An arginine projecting from a helix, with flexible-looking loops on either side, marked the binding site on the target, a mismatch-specific DNA glycosylase from Actinomycetes. The binder was a helical miniprotein of 70 residues. All structures and outcomes described here were computed, and none was tested by experiment.

Target sequence: MSRADLGAFRSATVAPLLEPGLRLLFVGINPSLWTAATRTHFAHPGNRFYPALVEAGILPWLPQFGAGLDQRERRMIADAGVGIANLVDRATARADELDREELRAGAARLESIVAEHRPHVVAVAGVTAYRQGFGRPQAVAGEQPESLGDARLWVVPNPSGLNAHDTVATLARAYAEPARAAGLLG

Starting binder: DFFKLSEEEQIKLMSEAVKGLDKYQEKQNLNLTEKEGRAAFAKILKEVLKKNGKSISDKEIKEIFDYFFN

Predicted structure:
Amino acid sequence: MSRADLGAFRSATVAPLLEPGLRLLFVGINPSLWTAATRTHFAHPGNRFYPALVEAGILPWLPQFGAGLDQRERRMIADAGVGIANLVDRATARADELDREELRAGAARLESIVAEHRPHVVAVAGVTAYRQGFGRPQAVAGEQPESLGDARLWVVPNPSGLNAHDTVATLARAYAEPARAAGLLG
Amino acid sequence: DFFKLSEEEQIKLMSEAVKGLDKYQEKQNLNLTEKEGRAAFAKILKEVLKKNGKSISDKEIKEIFDYFFN
Repeated sequence: MSRADLGAFRSATVAPLLEPGLRLLFVGINPSLWTAATRTHFAHPGNRFYPALVEAGILPWLPQFGAGLDQRERRMIADAGVGIANLVDRATARADELDREELRAGAARLESIVAEHRPHVVAVAGVTAYRQGFGRPQAVAGEQPESLGDARLWVVPNPSGLNAHDTVATLARAYAEPARAAGLLG
Repeated sequence: DFFKLSEEEQIKLMSEAVKGLDKYQEKQNLNLTEKEGRAAFAKILKEVLKKNGKSISDKEIKEIFDYFFN
């Protein structure tokens, strides 16, 4: 995809992956332009999200996420008890294009999603966005003292390929914690 | 020219570059700053393209970092 092709997806939205049997809900910040173009969360080919889930044993095999998930791949993720949503629905080139009020509104909307779909665990992928959206300026990665509705709440590292502090291996370890709490791992 | 490659080639080469970056970050004991990480990623991306008979410019790398990750 060219830069011009991707620019057409600014402010496009991507439907969350929310299916019956949901146990663990991953929540990203907002769609990238690549995510919007493929209608697939965490779809940028440089993203570590799906590789980390496979390495942690949460997913049984690696989907072709960069090309967009097909029905079989979506079913595989849902059958693993995994769902995916974002705090903010609109796509941007950069996450820092989002203002604090959008993040706060997104955090409030997430409460409704959790009340409706009843995941056992929510994992928000991004410490900075969590701090801003939930009004927790001192929050750190890990399980949070508060719940989100009836769900236990984690903050986990951002899976972006630009995250210089993590690899697929470190993300797999971090993502395994909420997965164990959700009953997806032994 | 990276952006003239097919989507399949762009996906494959970017995925290879991230694997290389992970190995490099592990060799550095995860001690890279964000600036150092971006510089390493840019260098690895150039090396991956060259190894596959392709090229990528500094301008294209900046666009990738501005439009596809950030």

The binder's first helix ran across target Trp34, Pro45 and Gly46, and its Asp22 formed a salt bridge with that arginine, Arg48. Binder Phe41, Phe65 and Phe69 gathered around target Leu162. Each mutant was built on, and compared with, the best design so far, called the template. Mutations always refer to the binder.

The Leu32Phe mutant showed a predicted loss of affinity. The loop leucine had only grazed target Ala164 and His165, whereas phenylalanine rested against Ala164 and made a main-chain hydrogen bond to His165. Elsewhere, binder Tyr67 traded target Ala93 for Leu33. The closer local contact did not explain the loss, and the mutation was discarded.

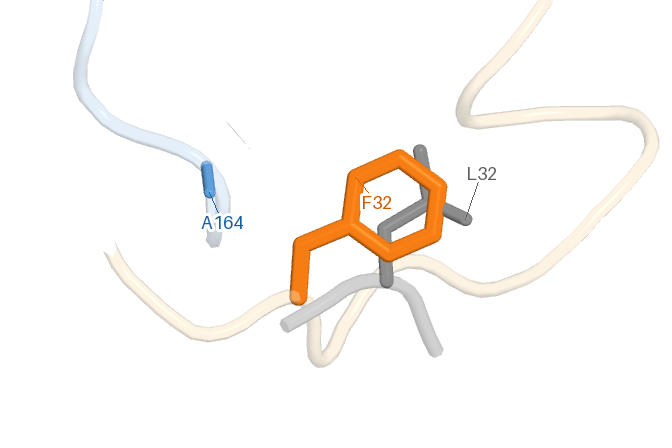
Leu32Phe beside target Ala164, with the old side chain in gray, the new one in orange and target residues in blue. The close-ups each come from a single predicted structure, whose polar contacts are dashed; the description keeps to bonds found in a majority of the models.

Introduced into this binder, Glu26Gln was a predicted setback for binding. The glutamate, in the first helix, lay at the fringe of target Thr167 and Ala169, and glutamine brushed only Thr167. Neighboring binder Gln25 switched its hydrogen bond from the backbone of target Asp166 to that of Asn163, so removing the charge may have acted indirectly.

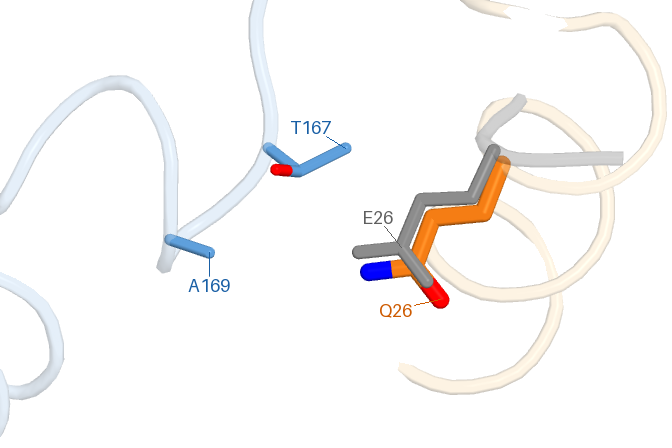
Glu26Gln near target Thr167 and Ala169.

In modelled binding, the Phe65Lys mutant underperformed the template. Both side chains reached from the third helix to target Leu162. The contact survived, but a charged group was probably a poor neighbor for this hydrophobic residue.

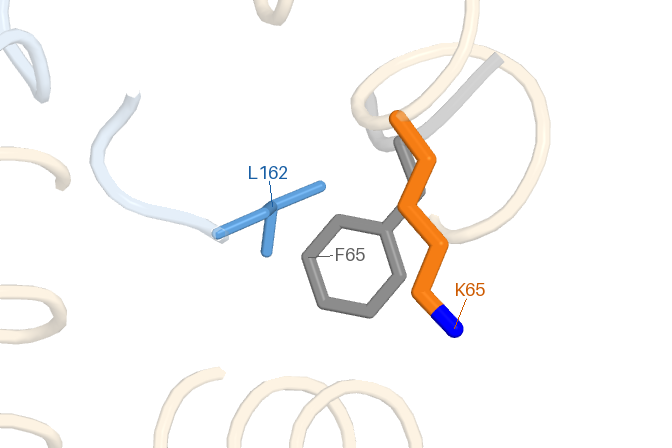
Phe65Lys beside target Leu162.

The Asp22Glu mutant's affinity was expected to sink below the template's. Glutamate preserved the salt bridge to target Arg48, the packing against Thr167 and the hydrogen bond to the Val168 backbone. However, binder Met14, Gln25 and Phe68 lost their respective contacts with target His44, Asp166 and Leu6. Accommodating an extra methylene may have shifted the whole binder.

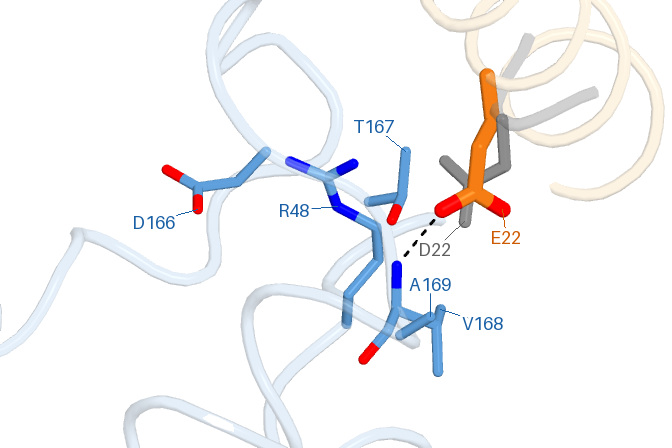
Asp22Glu with target Arg48, Thr167 and Val168.

Tyr67Val also brought a predicted loss of affinity. Tyrosine had extended from the third helix to target Ala93, while valine lay against His44 instead. The short, branched side chain probably lacked the reach for the original surface. The starting design remained the template.

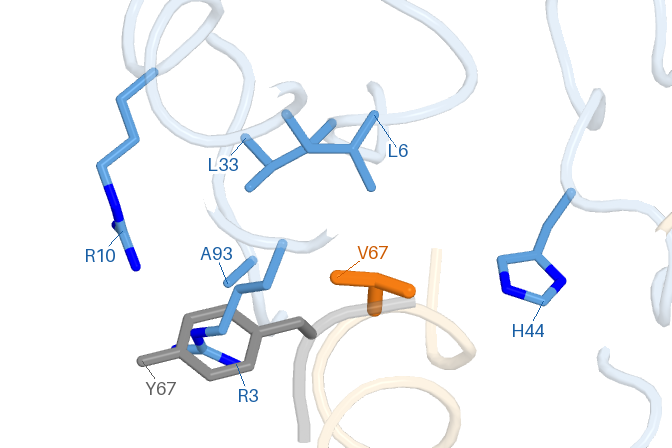
Tyr67Val with target His44 and Ala93.

Together, Gln25Arg and Glu34Lys were a large setback for predicted binding. Gln25 had touched target Ala164 and hydrogen-bonded to the Asp166 backbone. Arginine kept both interactions and added bonds to the Gly161 and Asn163 backbones, but brought a positive charge close to target Arg48. In the second helix, Lys34 lost the glutamate's faint contact with target Ala164 and His165. Repulsion may have contributed, although neither mutation was tested alone.

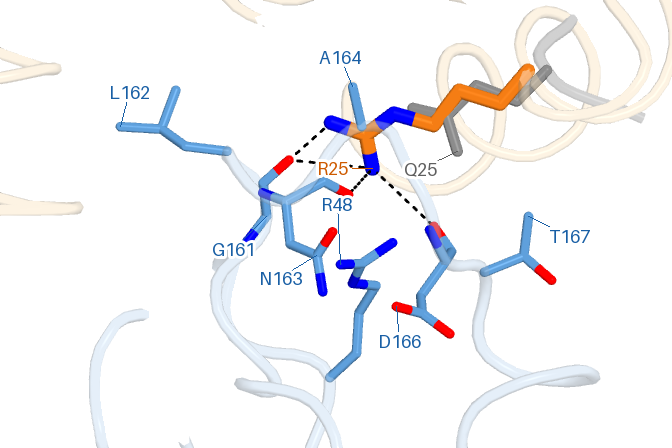
Gln25Arg with target Arg48, Gly161, Asn163, Ala164 and Asp166.

The Ser15Asn mutant outperformed the template in modelled binding. Serine, in the first helix, had scarcely reached target Pro45. The longer asparagine hydrogen-bonded to the backbone of Gly46, a residue with no side chain to obstruct it, and binder Val18 gained contact with target Gly161. These gains apparently outweighed the contacts lost by binder Met14 and Phe69, and the mutant became the template.

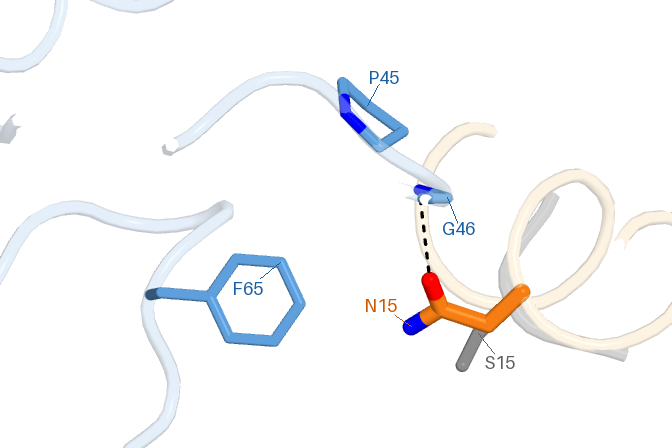
Ser15Asn beside target Pro45 and Gly46.

The Glu26Asp mutant's computed affinity fell far below the template's, and the binder could no longer be placed reliably. The glutamate's marginal contacts with target Thr167 and Ala169 did not account for this. Aspartate preserves the charge but is shorter and less favorable in helices, so the effect may have arisen within the binder.

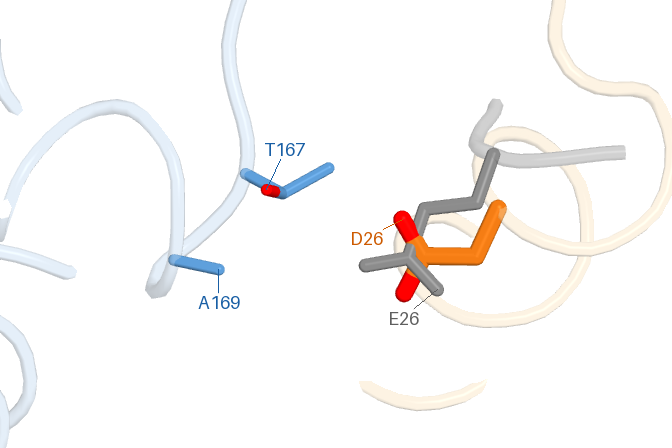
Glu26Asp near target Thr167 and Ala169.

The double mutant Leu32Glu/Phe41His showed a large predicted loss of affinity. Leu32 had skirted target Ala164 and His165, and Phe41, in the second helix, had leaned on Leu162. No dependable complex emerged. Making both positions polar may have disrupted hydrophobic packing, but their contributions could not be separated.

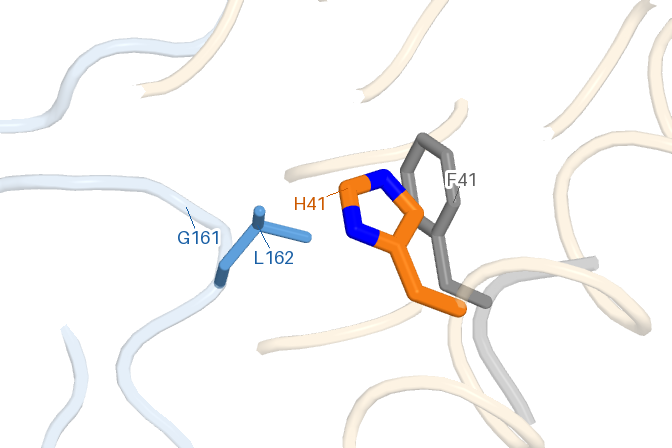
Phe41His near target Gly161 and Leu162.

Introduced together, Phe3Trp and Asn70Arg improved predicted binding. Near the binder's N-terminus, tryptophan covered target Ser2, Arg3 and Leu6, as phenylalanine had. At the C-terminus, arginine gave up the asparagine's contact with target Arg94 and found no stable partner, while binder Asp1 lost a salt bridge to target Arg3. The contacts offered no clear explanation, and both mutations were carried forward.

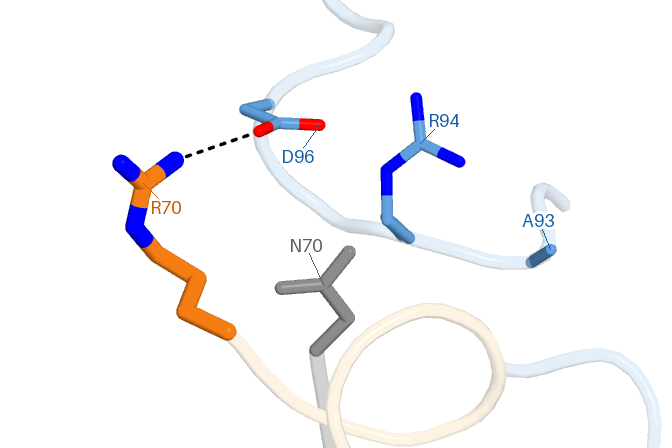
Asn70Arg near target Ala93, Arg94 and Asp96.

In modelled binding, the Gln25Glu mutant fell far short of the template, with no well-defined position on the target. Glutamine had lain against target Ala164 and bonded to the Asp166 backbone. Glutamate has nearly the same shape but cannot donate a side-chain hydrogen bond, and its charge may have been unwelcome near Asp166.

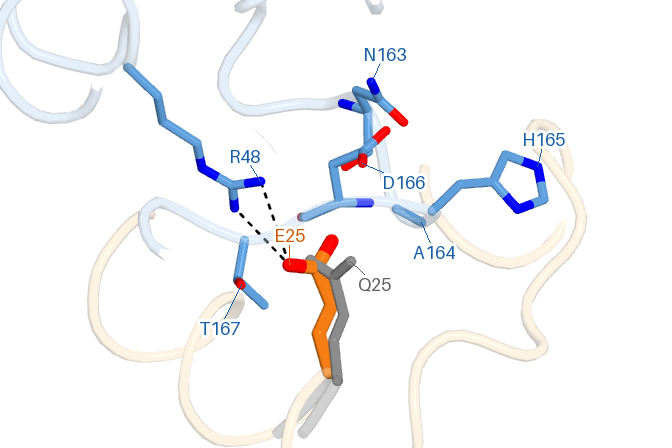
Gln25Glu with target Ala164 and Asp166.

The affinity of the Gln10Phe/Phe65Asn mutant was expected to stay level with the template's. In the first helix, Gln10 had touched target Met1 and Trp34 and bonded to the Met1 backbone; phenylalanine instead met Trp34, His44 and Pro45. Asn65 still contacted target Leu162, while binder Trp3 slipped off target Ser2 and Leu6. Gains and losses may have cancelled, and neither mutation was retained.

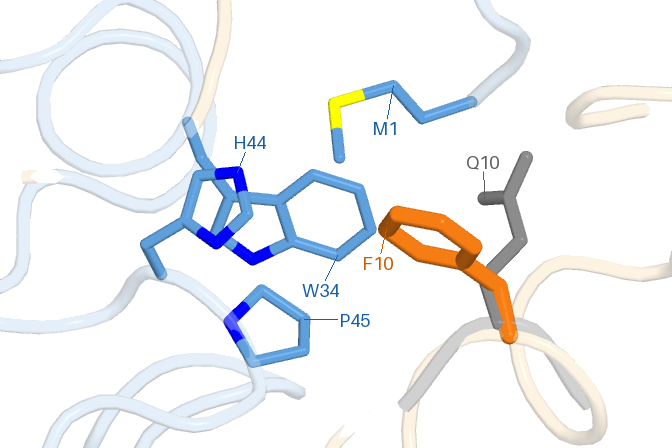
Gln10Phe with target Met1, Trp34, His44 and Pro45.

Phe69Trp gave a predicted gain in affinity. In the C-terminal tail, phenylalanine had contacted target His44 and Leu162. Tryptophan lay against Leu162 and Asn163, and its main chain hydrogen-bonded to Asn158. Adjacent binder Phe68 picked up target His44 and made a main-chain bond to Ser160. The larger ring seemed to seat the tail more snugly, and this mutant became the template.

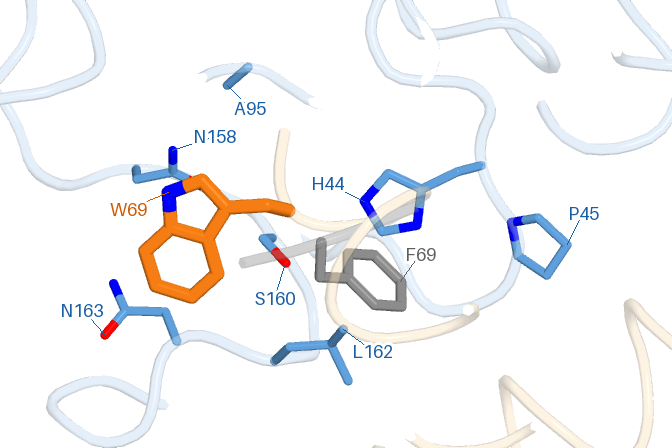
Phe69Trp with target His44, Asn158, Ser160, Leu162 and Asn163.

Introduced into this template, Val18Ser was a setback for computed binding. Valine, in the first helix, had fitted among target Gly46, Arg48 and Gly161. Serine hydrogen-bonded to the Gly46 backbone but reached neither of the others, and binder Phe68 left target Trp34 and His44. The new bond probably could not repay the lost nonpolar packing.

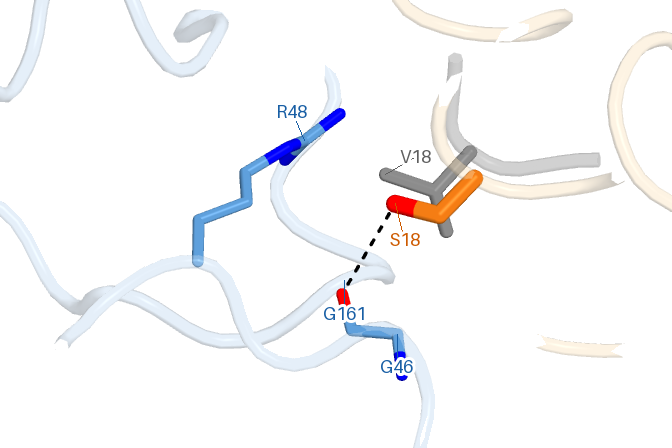
Val18Ser with target Gly46, Arg48 and Gly161.

The Trp3Phe/Asp22Trp mutant greatly underperformed the template in predicted binding, and its placement was uncertain. Trp3 had covered target Ser2, Arg3 and Leu6, as phenylalanine did in earlier designs. Suspicion therefore fell on Asp22Trp, whose bulky, neutral ring could not form the salt bridge to target Arg48, though this mutation was not tested alone.

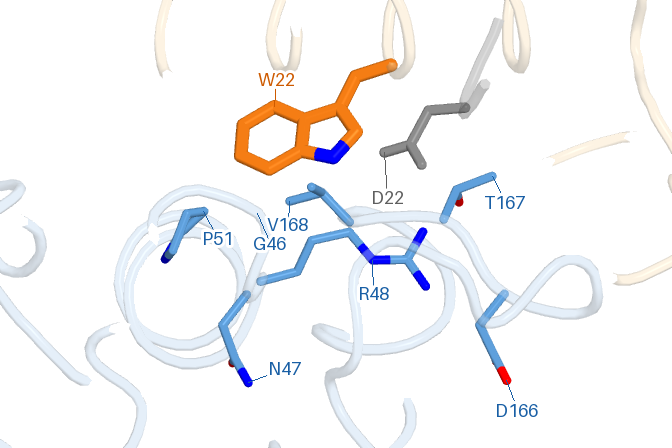
Asp22Trp with target Arg48, Thr167 and Val168.

The Leu21Phe/Tyr67Leu mutant's affinity was expected to rise above the template's. Leu21, in the first helix, had barely approached target Arg48 and Gly161, whereas phenylalanine settled against Leu162 and Ala164. Leu67 kept the tyrosine's contact with target Ala93 and exchanged Leu6 for Arg3 and Leu33. Better hydrophobic packing at either site could have been responsible, and both mutations entered the template.

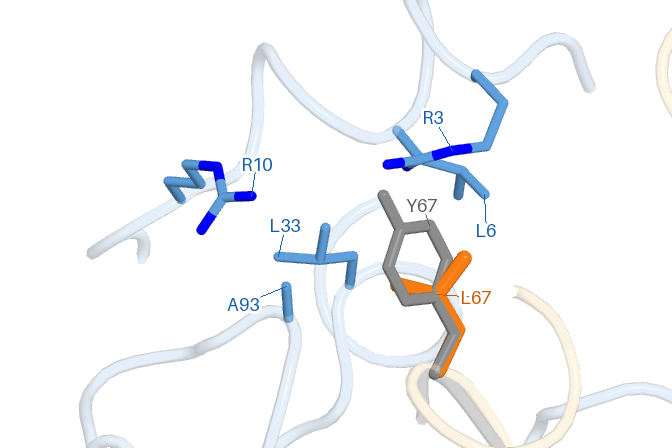
Tyr67Leu with target Arg3, Leu6, Leu33 and Ala93.

Asp66Lys left predicted affinity about the same. Both residues, in the third helix, rested against target Arg94. The salt bridge seen here in the starting design was already absent from the template, which may explain why charge reversal was tolerated. Aspartate was retained.

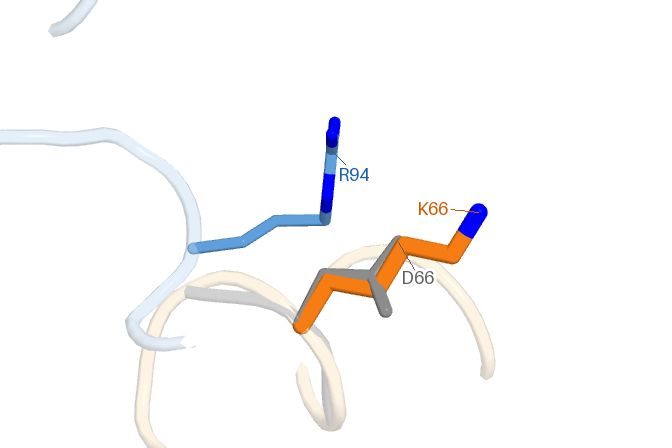
Asp66Lys beside target Arg94.

Introduced into this template, Val18Glu was a severe setback for predicted binding, leaving no credible bound arrangement. Although target Arg48 offered an opposite charge, the space that valine had filled between it and target Gly46 and Gly161 was probably too confined for a longer, solvated side chain. The mutation was discarded.

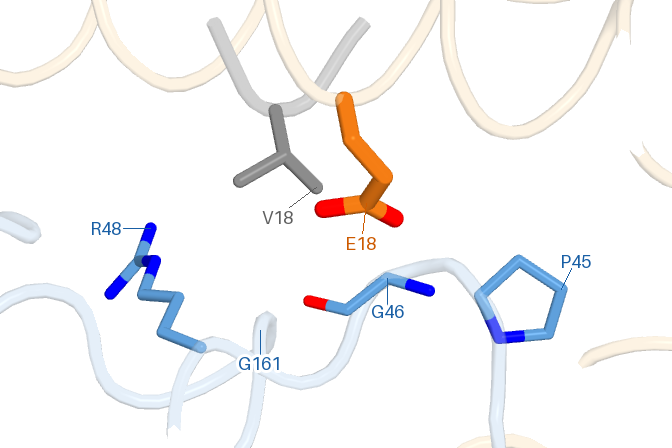
Val18Glu with target Gly46, Arg48 and Gly161.

The best design thus carried Phe3Trp, Ser15Asn, Leu21Phe, Tyr67Leu, Phe69Trp and Asn70Arg, and was predicted to bind far better than the starting design. Its interface was modelled with confidence. Binder Arg70, initially without a partner, now hydrogen-bonded to target Asn30, Pro31 and Thr92.

Final binder: DFWKLSEEEQIKLMNEAVKGFDKYQEKQNLNLTEKEGRAAFAKILKEVLKKNGKSISDKEIKEIFDLFWR

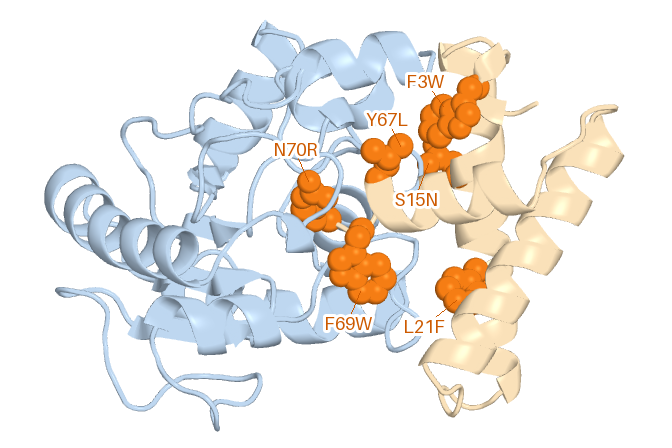
The final complex, with the target in pale blue, the binder in pale orange and side chains that differ from the start as orange spheres.

The predictions favored a first helix whose side chains were closely matched to the target in length and polarity. It presented Ile11 to target Trp34 and Pro45, Asn15 to the Gly46 backbone, a compact nonpolar Val18 to the space beside Arg48, a short acidic Asp22 to Arg48 itself, and a neutral Gln25 to the Asp166 backbone. Around target Leu162 they favored aromatic residues, with the clearest evidence for Trp69, supported by Phe21, Phe41 and Phe65. Binder Trp3, Leu67 and Arg70 completed the interface, although they, like Phe21, were adopted only in paired mutations.

The changes to avoid, on these predictions, were a polar residue at binder position 18, a longer one at 22, a charge at 25, lysine at 65 and valine at 67. Binder Glu26 and Leu32 were also best left alone despite their slight contact with the target, whereas position 66 accepted either charge.